# Minibinder Substitutions Against a Carboxymuconolactone Decarboxylase-Like Protein

The target is a carboxymuconolactone decarboxylase-like domain-containing protein from Bacteroidota.

Target sequence: MAVIFKVPSHGEVAPEAQATFDFLTKATGKVPNLYATIGYSANALNSYMAYVQAQAKGSFHGKEREAVYLIVSQLNGCEYCLASHTASAMRFGWTEDETLALRAGTYQKGEWQLIYKIIKSVIENRGEVAGDLLNEFFEYGYHEKELMDLMVLINLMTFTNYAYRLTKIPIDFPAAKPVK

Starting binder sequence: MKNPKALKELKELLEQYYDDMDDEKYEKIIKEYKSGDPNKRWTIVFGAQFSPEDALRFLKLVEKL

Structure prediction before any mutation:
């Protein structure tokens, strides 16, 4: 028998998640389907939101964070997260063509080939990254602080990537173009 | 320009979350948020990972414009 996940309504979640739903609705007019679905557990939803919001103070600024989120989401195959984060990335100044290049690992400017390779290795090798590649990261001018902040971004994005892939709830953002 | 004090506070708030801001970018964000489009509001606020306090403060400031 196939399991079909539904996006929960306001009345189907605990009070602590309802409070978060009310806040999101007030601030934006919607509770995105994925956030609502994570909200089957108020602990999961509220912990994740706090984790994500804390990253505003991390080593990577908004434009950089969105690029990391697109790379991670492409490598993990999350169409939902590609849709929502393409819109966010473009708000931070990425062009649509640049978002496709980031996702494909072909964006040539600055640190992005290096960051792509590190993210790809973390995802494909369960956290392991070759010493030569780590040396490139440090030689670029990053330190252990930036490496740990990058790991945080990979992990928090992977959580929502996996939550989508597990549940396959409807995508409620405009679809991202496919990479070729 | 409507309510210069609120506009100044709003710009200062946005600069905590957005880089390389200029008048065109401020105007675009304000216009899109005022449109009421939930997807655009989401990307403005939670795409930038606003704290809950700052998200509500942003809403109040935009309402004054």
């Amino acid at each position: 028998m196939a399991v079909i996940f539904k996006v929960p309504s306001h009345g189907e979640v605990a009070p602590e998640a309802q409070a978060t739903f009310d806040f999101l609705t007030k601030a934006t007019g919607k509770v995105p389907n994925l956030y609502a679905t994570i909200g089957y557990s108020a602990n999961a939803l509220n912990s994740y939101m706090a984790y994500v919001q804390a990253q505003a103070k991390g080593s990577f600024h908004g434009k950089e964070r969105e690029a990391v989120y697109l790379i991670v989401s492409q490598l993990n195959g999350c169409e939902y997260c590609l849709a929502s984060h393409t819109a966010s990335a473009m708000r931070f100044g990425w062009t649509e063509d640049e978002t496709l290049a980031l996702r494909a690992g072909t964006y040539q400017k600055g640190e992005w080939q290096l960051i792509y390779k590190i993210i790809k290795s973390v995802i494909e090798n369960r956290g392991e990254v070759a010493g030569d590649l780590l040396n490139e990261f440090f030689e670029y001018g990053y330190h252990e602080k930036e490496l740990m902040d990058l790991m945080v971004l990979i992990n928090l994005m992977t959580f929502t990537n996996y939550a989508y892939r597990l549940t396959k709830i409807p995508i409620d953002f405009p679809a991202a173009k496919p990479v070729k | 320009m409507k309510n210069p004090k609120a506009l100044k506070e709003l710009k200062e708030l946005l600069e905590q979350y957005y880089d390389d801001m200029d008048d065109e970018k401020y105007e675009k964000i304000i216009k899109e948020y005022k449109s009421g489009d939930p997807n655009k509001r989401w990307t403005i606020v939670f795409g930038a990972q606003f704290s809950p306090e700052d998200a509500l403060r942003f809403l109040k400031l935009v309402e004054k414009l």

All structures and binding changes described here are computational predictions, not laboratory observations.

## Helices 2 and 3 and the connecting loops

Problem 1. True or false: the binder substitution N39V changes predicted binding very little compared with the starting design.

Solution. False; predicted binding improves. On helix 3, N39 hydrogen-bonds to target K30 and touches target F173. Valine gives up that bond but rests against both F173 and P174, suggesting that this target loop suits a nonpolar partner. The variant becomes the template, meaning the best design so far, on which each trial is built and against which it is judged.

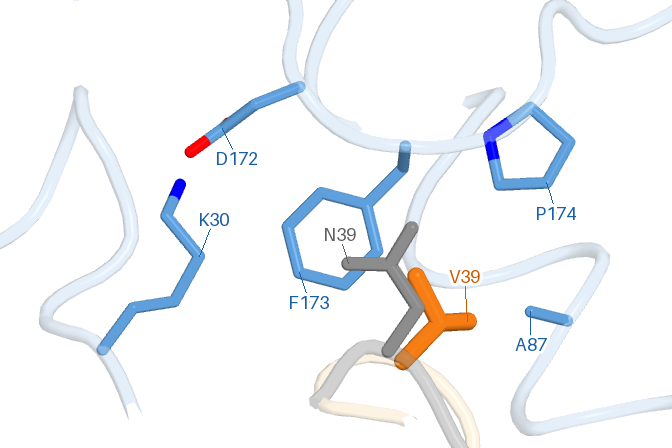
N39V, with the old side chain in gray, the new one in orange, and target residues including K30, F173 and P174 in blue. These views use one predicted model apiece and draw its polar contacts as dashes; the text counts only contacts that most of the models share.

Problem 2. How does the Y33R variant compare with the template in predicted affinity?

Solution. It is predicted to fall far short. Tyrosine and arginine at this helix 2 position both hydrogen-bond to the backbone of target A27, so the contacts do not explain the drop. Y33 stays.

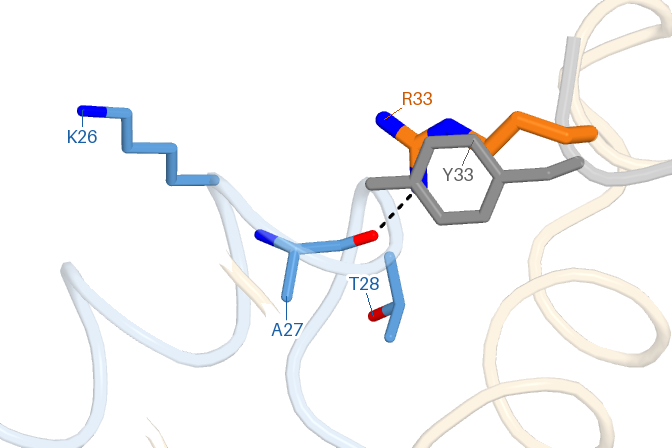
Y33R beside target K26, A27 and T28.

Problem 3. Does Q49S compromise recognition of the target?

Solution. No, modelled recognition is about the same. In the loop after helix 3, Q49 hydrogen-bonds to target R65, Y69 and the V52 backbone. The shorter serine keeps only the backbone bond and settles against target Q53 and A56, which may compensate. The template retains Q49.

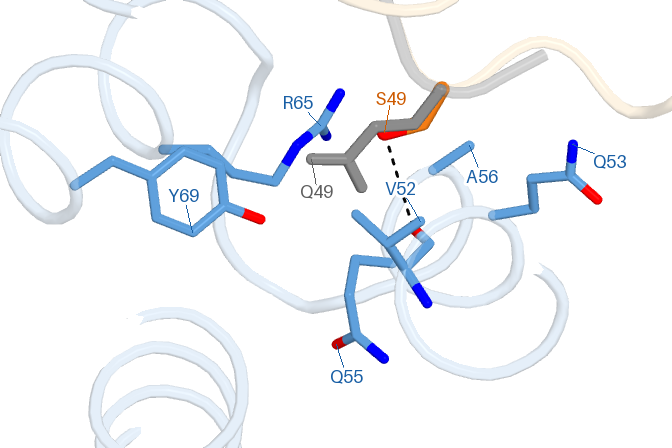
Q49S among target V52, Q53, A56, R65 and Y69.

Problem 4. Classify predicted binding after Y18Q+Q49V as increased, decreased or unchanged.

Solution. Greatly decreased in the model. Binder loop residue Y18 lies against target R91 and F92, whereas glutamine only grazes F92. Valine at 49 still touches target V52 but lacks glutamine's hydrogen bonds. Binder A48 also parts from target F92. The lost aromatic surface, the lost polar group or both could be responsible; this trial cannot separate them. Neither substitution is kept.

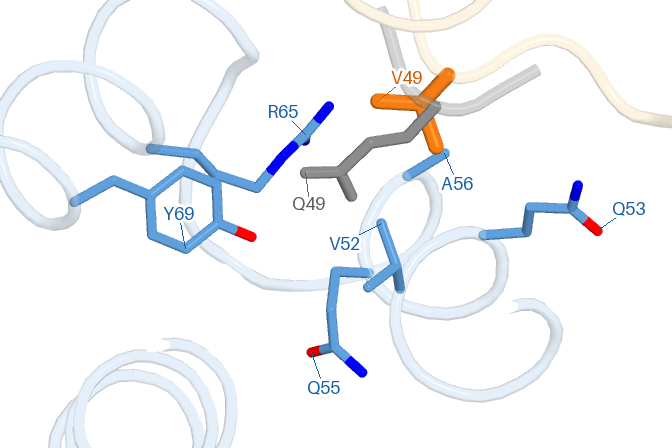
Q49V with target V52, R65 and Y69.

## Around target R91 and R65

Problem 5. Indicate whether E32R raises, lowers or preserves predicted binding.

Solution. It lowers predicted binding sharply. E32, on helix 2, forms a salt bridge with target R91, and arginine replaces that attraction with neighboring positive charges. R91 also loses its contact with binder Y18 and its hydrogen bond to binder T43, so repulsion probably unsettles the surrounding cluster. E32 stays.

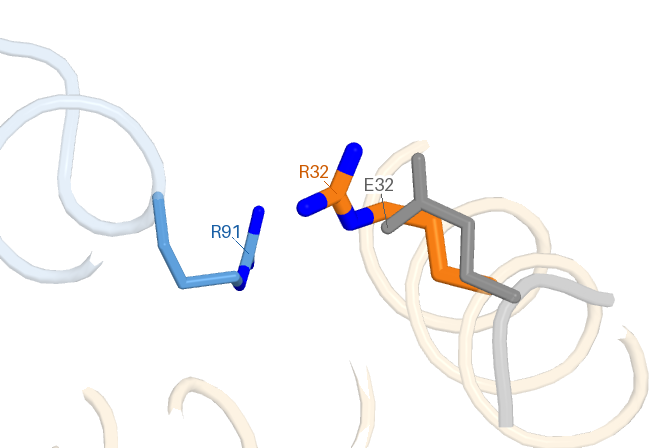
E32R next to target R91.

Problem 6. True or false: A48E makes little difference to predicted binding.

Solution. False; computed binding deteriorates greatly. At the end of helix 3, A48 uses its backbone to hydrogen-bond to target R65. Glutamate still touches target F92, but loses that bond and forms no salt bridge in exchange. Binder Q49 also loses its bond to the target V52 backbone. The larger side chain may displace this stretch of main chain. A48 stays.

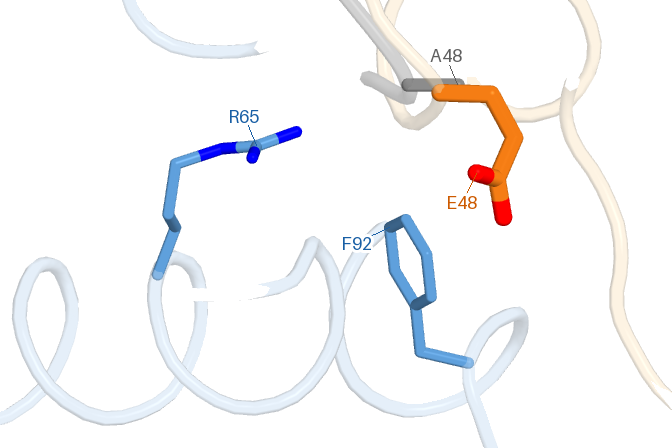
A48E with target R65 and F92.

Problem 7. How does the expected affinity of the I44Y variant compare with the template's?

Solution. It is expected to be much weaker. Either side chain at this helix 3 position touches target R91. With tyrosine, however, binder Y18 separates from R91 and binder Q49 loses its bond to target V52. The bulky ring plausibly disturbs the fit of other residues. I44 stays.

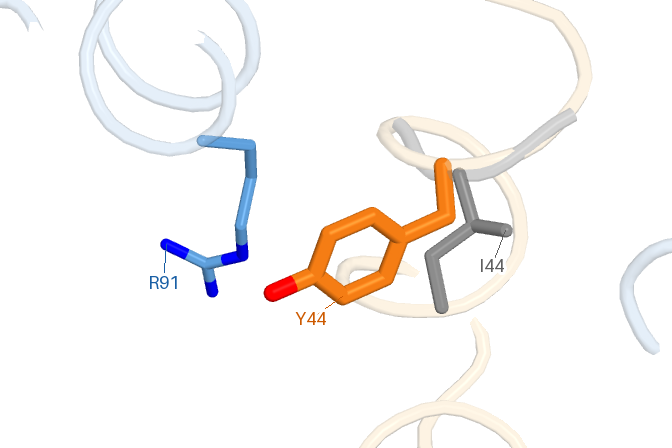
I44Y beside target R91.

Problem 8. Does F50D compromise recognition of the target?

Solution. Yes, predicted recognition is severely compromised. The backbone of binder loop residue F50 hydrogen-bonds to target Q53. Aspartate instead touches target A56 and forms a salt bridge with target R65, while binder Q49 loses its bonds to target V52 and R65. The new charge pair seems to come at the expense of the loop's existing network. The substitution is dropped.

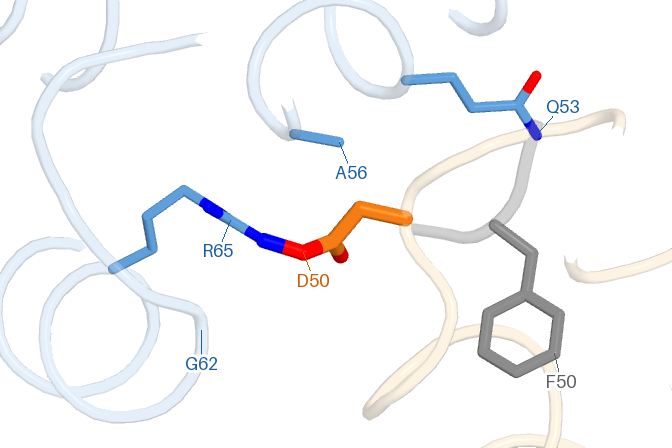
F50D among target Q53, A56, G62 and R65.

## Helix 3 and the turn into helix 4

Problem 9. Classify the predicted effect of F46M on binding as an increase, a decrease or no change.

Solution. An increase is predicted. On helix 3, F46 touches target F23, L24, A27, T28 and M49, while methionine keeps just L24 and M49. A flexible nonpolar chain may fit this largely hydrophobic patch with less strain than a rigid ring, although the contacts alone do not explain the gain. F46M joins N39V in the template.

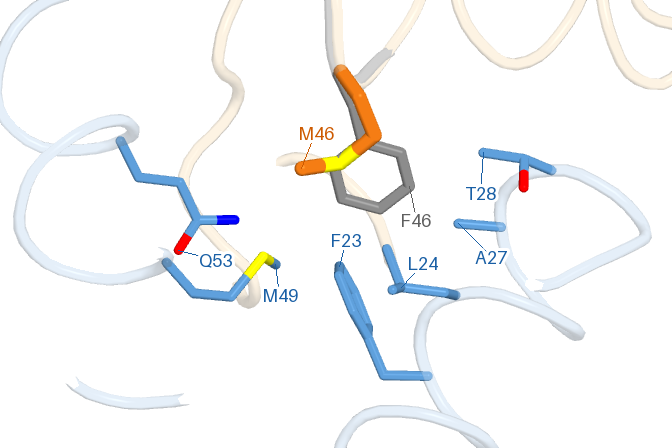
F46M with target F23, L24, A27, T28 and M49.

Problem 10. Indicate whether W42K raises, lowers or preserves modelled binding.

Solution. It lowers modelled binding by a wide margin. W42, on helix 3, spans target L24, T28, P32, Y35 and F173; lysine reaches only P32 and F173. Replacing a broad aromatic ring with a slender charged chain probably leaves this mostly nonpolar pocket poorly filled. W42 stays.

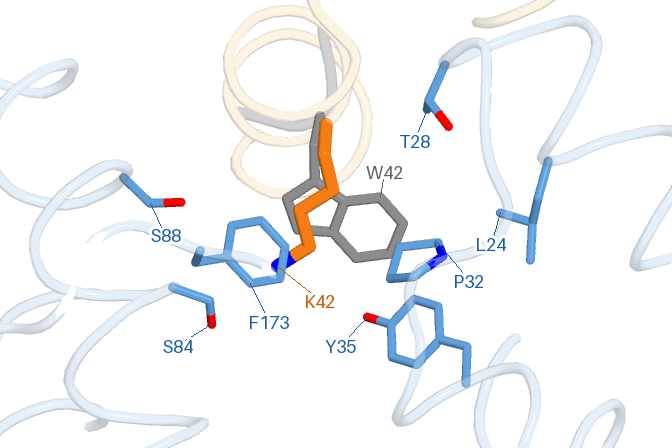
W42K among target L24, T28, P32, Y35 and F173.

Problem 11. True or false: A48N leaves predicted binding close to the template's.

Solution. False; predicted binding is far weaker. Asparagine hydrogen-bonds to target R65, in place of alanine's backbone bond, and touches target F92. Despite some new contacts elsewhere, binder Q49 parts from target Y69, and binder F50 and P52 lose their links to target Q53. Together with A48E, this suggests that a larger polar side chain here distorts the adjoining loop. Alanine is retained.

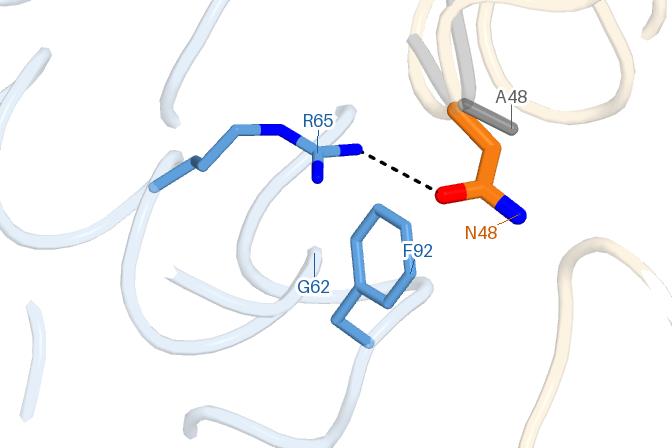
A48N near target G62, R65 and F92.

Problem 12. How does F50M+P52Q compare with the template in computed affinity?

Solution. It is predicted to outperform the template. Methionine preserves the backbone hydrogen bond from binder position 50 to target Q53. At the start of helix 4, P52 touches target F23 and Q53, whereas glutamine touches only F23. Binder M46 also gains contact with F23. The turn may sit more comfortably, but neither substitution can be credited alone. Both enter the template.

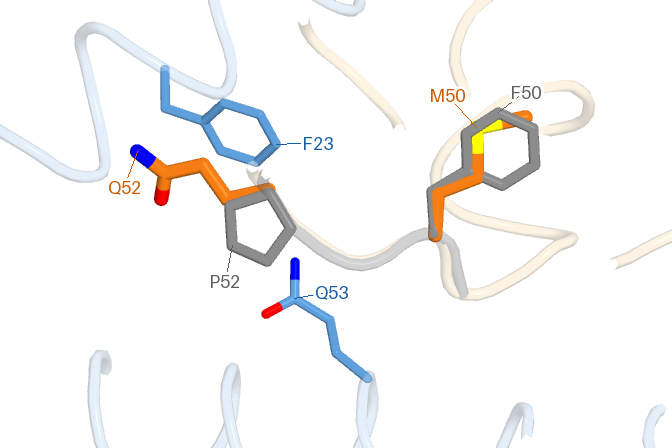
F50M+P52Q with target F23 and Q53.

## Helix 3, its adjoining loop and helix 1

Problem 13. Does T43N+V45M compromise recognition of the target?

Solution. Yes, modelled recognition is compromised. On helix 3, T43 nestles against target A87, S88 and R91, hydrogen-bonding to R91. Asparagine keeps A87 and bonds to S88, but leaves R91. Nearby, V45 only brushes target A27 and T28, while methionine makes fuller contact with A27. Binder M46 also loses target M49, and binder L56 loses target K26. Releasing R91 is a plausible cost, though either substitution could be responsible. Neither is kept.

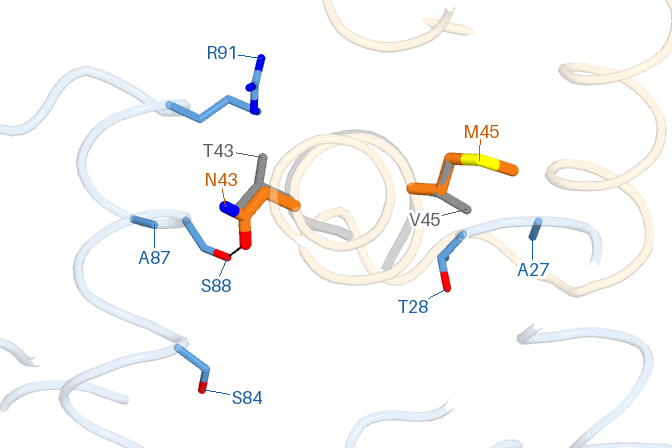
T43N+V45M with target A27, T28, A87, S88 and R91.

Problem 14. Classify computed binding after M50H as increased, decreased or unchanged.

Solution. Decreased, according to the prediction. Histidine keeps this loop position's backbone bond to target Q53, but binder Q49 loses its hydrogen bond to target R65 and its close fit against target Y69. As with aspartate, a polar side chain at 50 may disturb the loop. M50 stays.

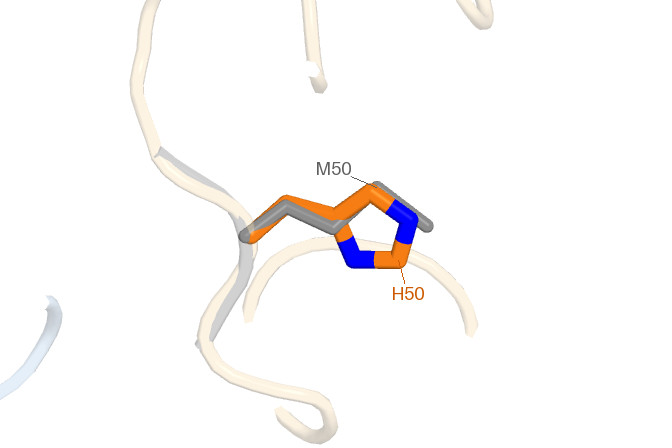
M50H, with no target residue near enough to be drawn.

Problem 15. Indicate whether Y17R raises, lowers or preserves predicted binding.

Solution. It lowers predicted binding. Y17, on helix 1, rests against target A56, whereas arginine merely skims target F92. Binder A48 loses its backbone bond to target R65, and binder Q49 fits less closely against target Y69. The ring may brace this region better than a flexible positive chain. Y17 stays.

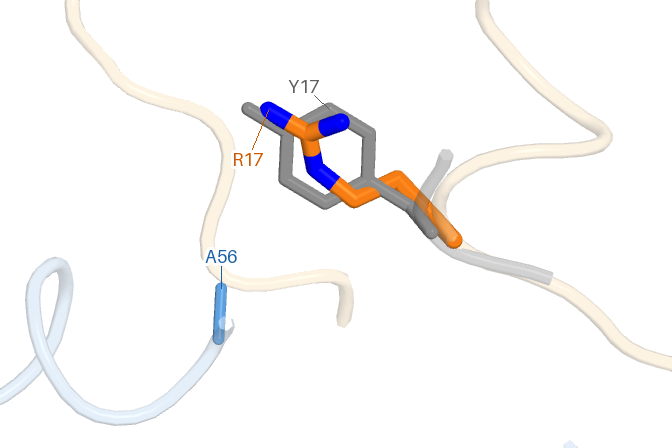
Y17R beside target A56.

## The whole interface

The best design overall carries N39V+F46M+F50M+P52Q. It is predicted to bind far better than the starting design, and its interface is modelled with confidence.

Final binder sequence: MKNPKALKELKELLEQYYDDMDDEKYEKIIKEYKSGDPVKRWTIVMGAQMSQEDALRFLKLVEKL

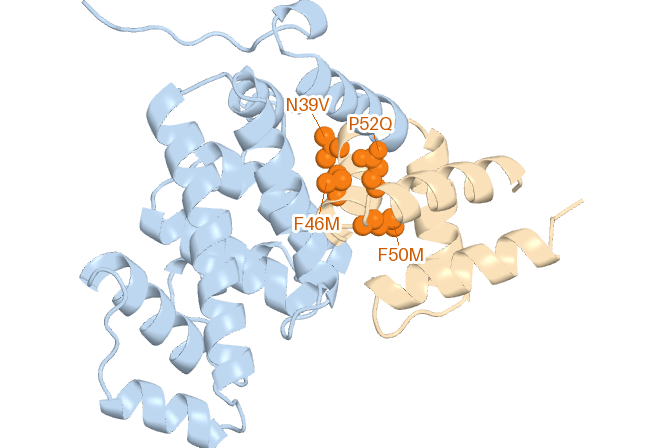
The final complex, with the target in pale blue, the binder in pale orange, and side chains that differ from the start as orange spheres.

The predictions favor a binder whose helix 3 offers well-fitted nonpolar side chains: valine at 39 for target F173 and P174, tryptophan at 42 for the broad pocket, and flexible methionine at 46. Around target R91, they favor a negative charge at binder position 32 and isoleucine over tyrosine at 44. Binder Y18 and T43 probably help too, though each is changed only in a pair. At binder positions 17 and 33, tyrosine is preferred to arginine.

Near target R65 and Q53, the predictions favor a small alanine at binder position 48, a hydrogen-bonding glutamine or serine at 49, and a nonpolar residue at 50, with M50 alongside Q52 faring best. They argue against positive charge facing target R91, a charged chain in place of binder W42, and polar substitutions that gain a bond while disrupting the neighboring loop.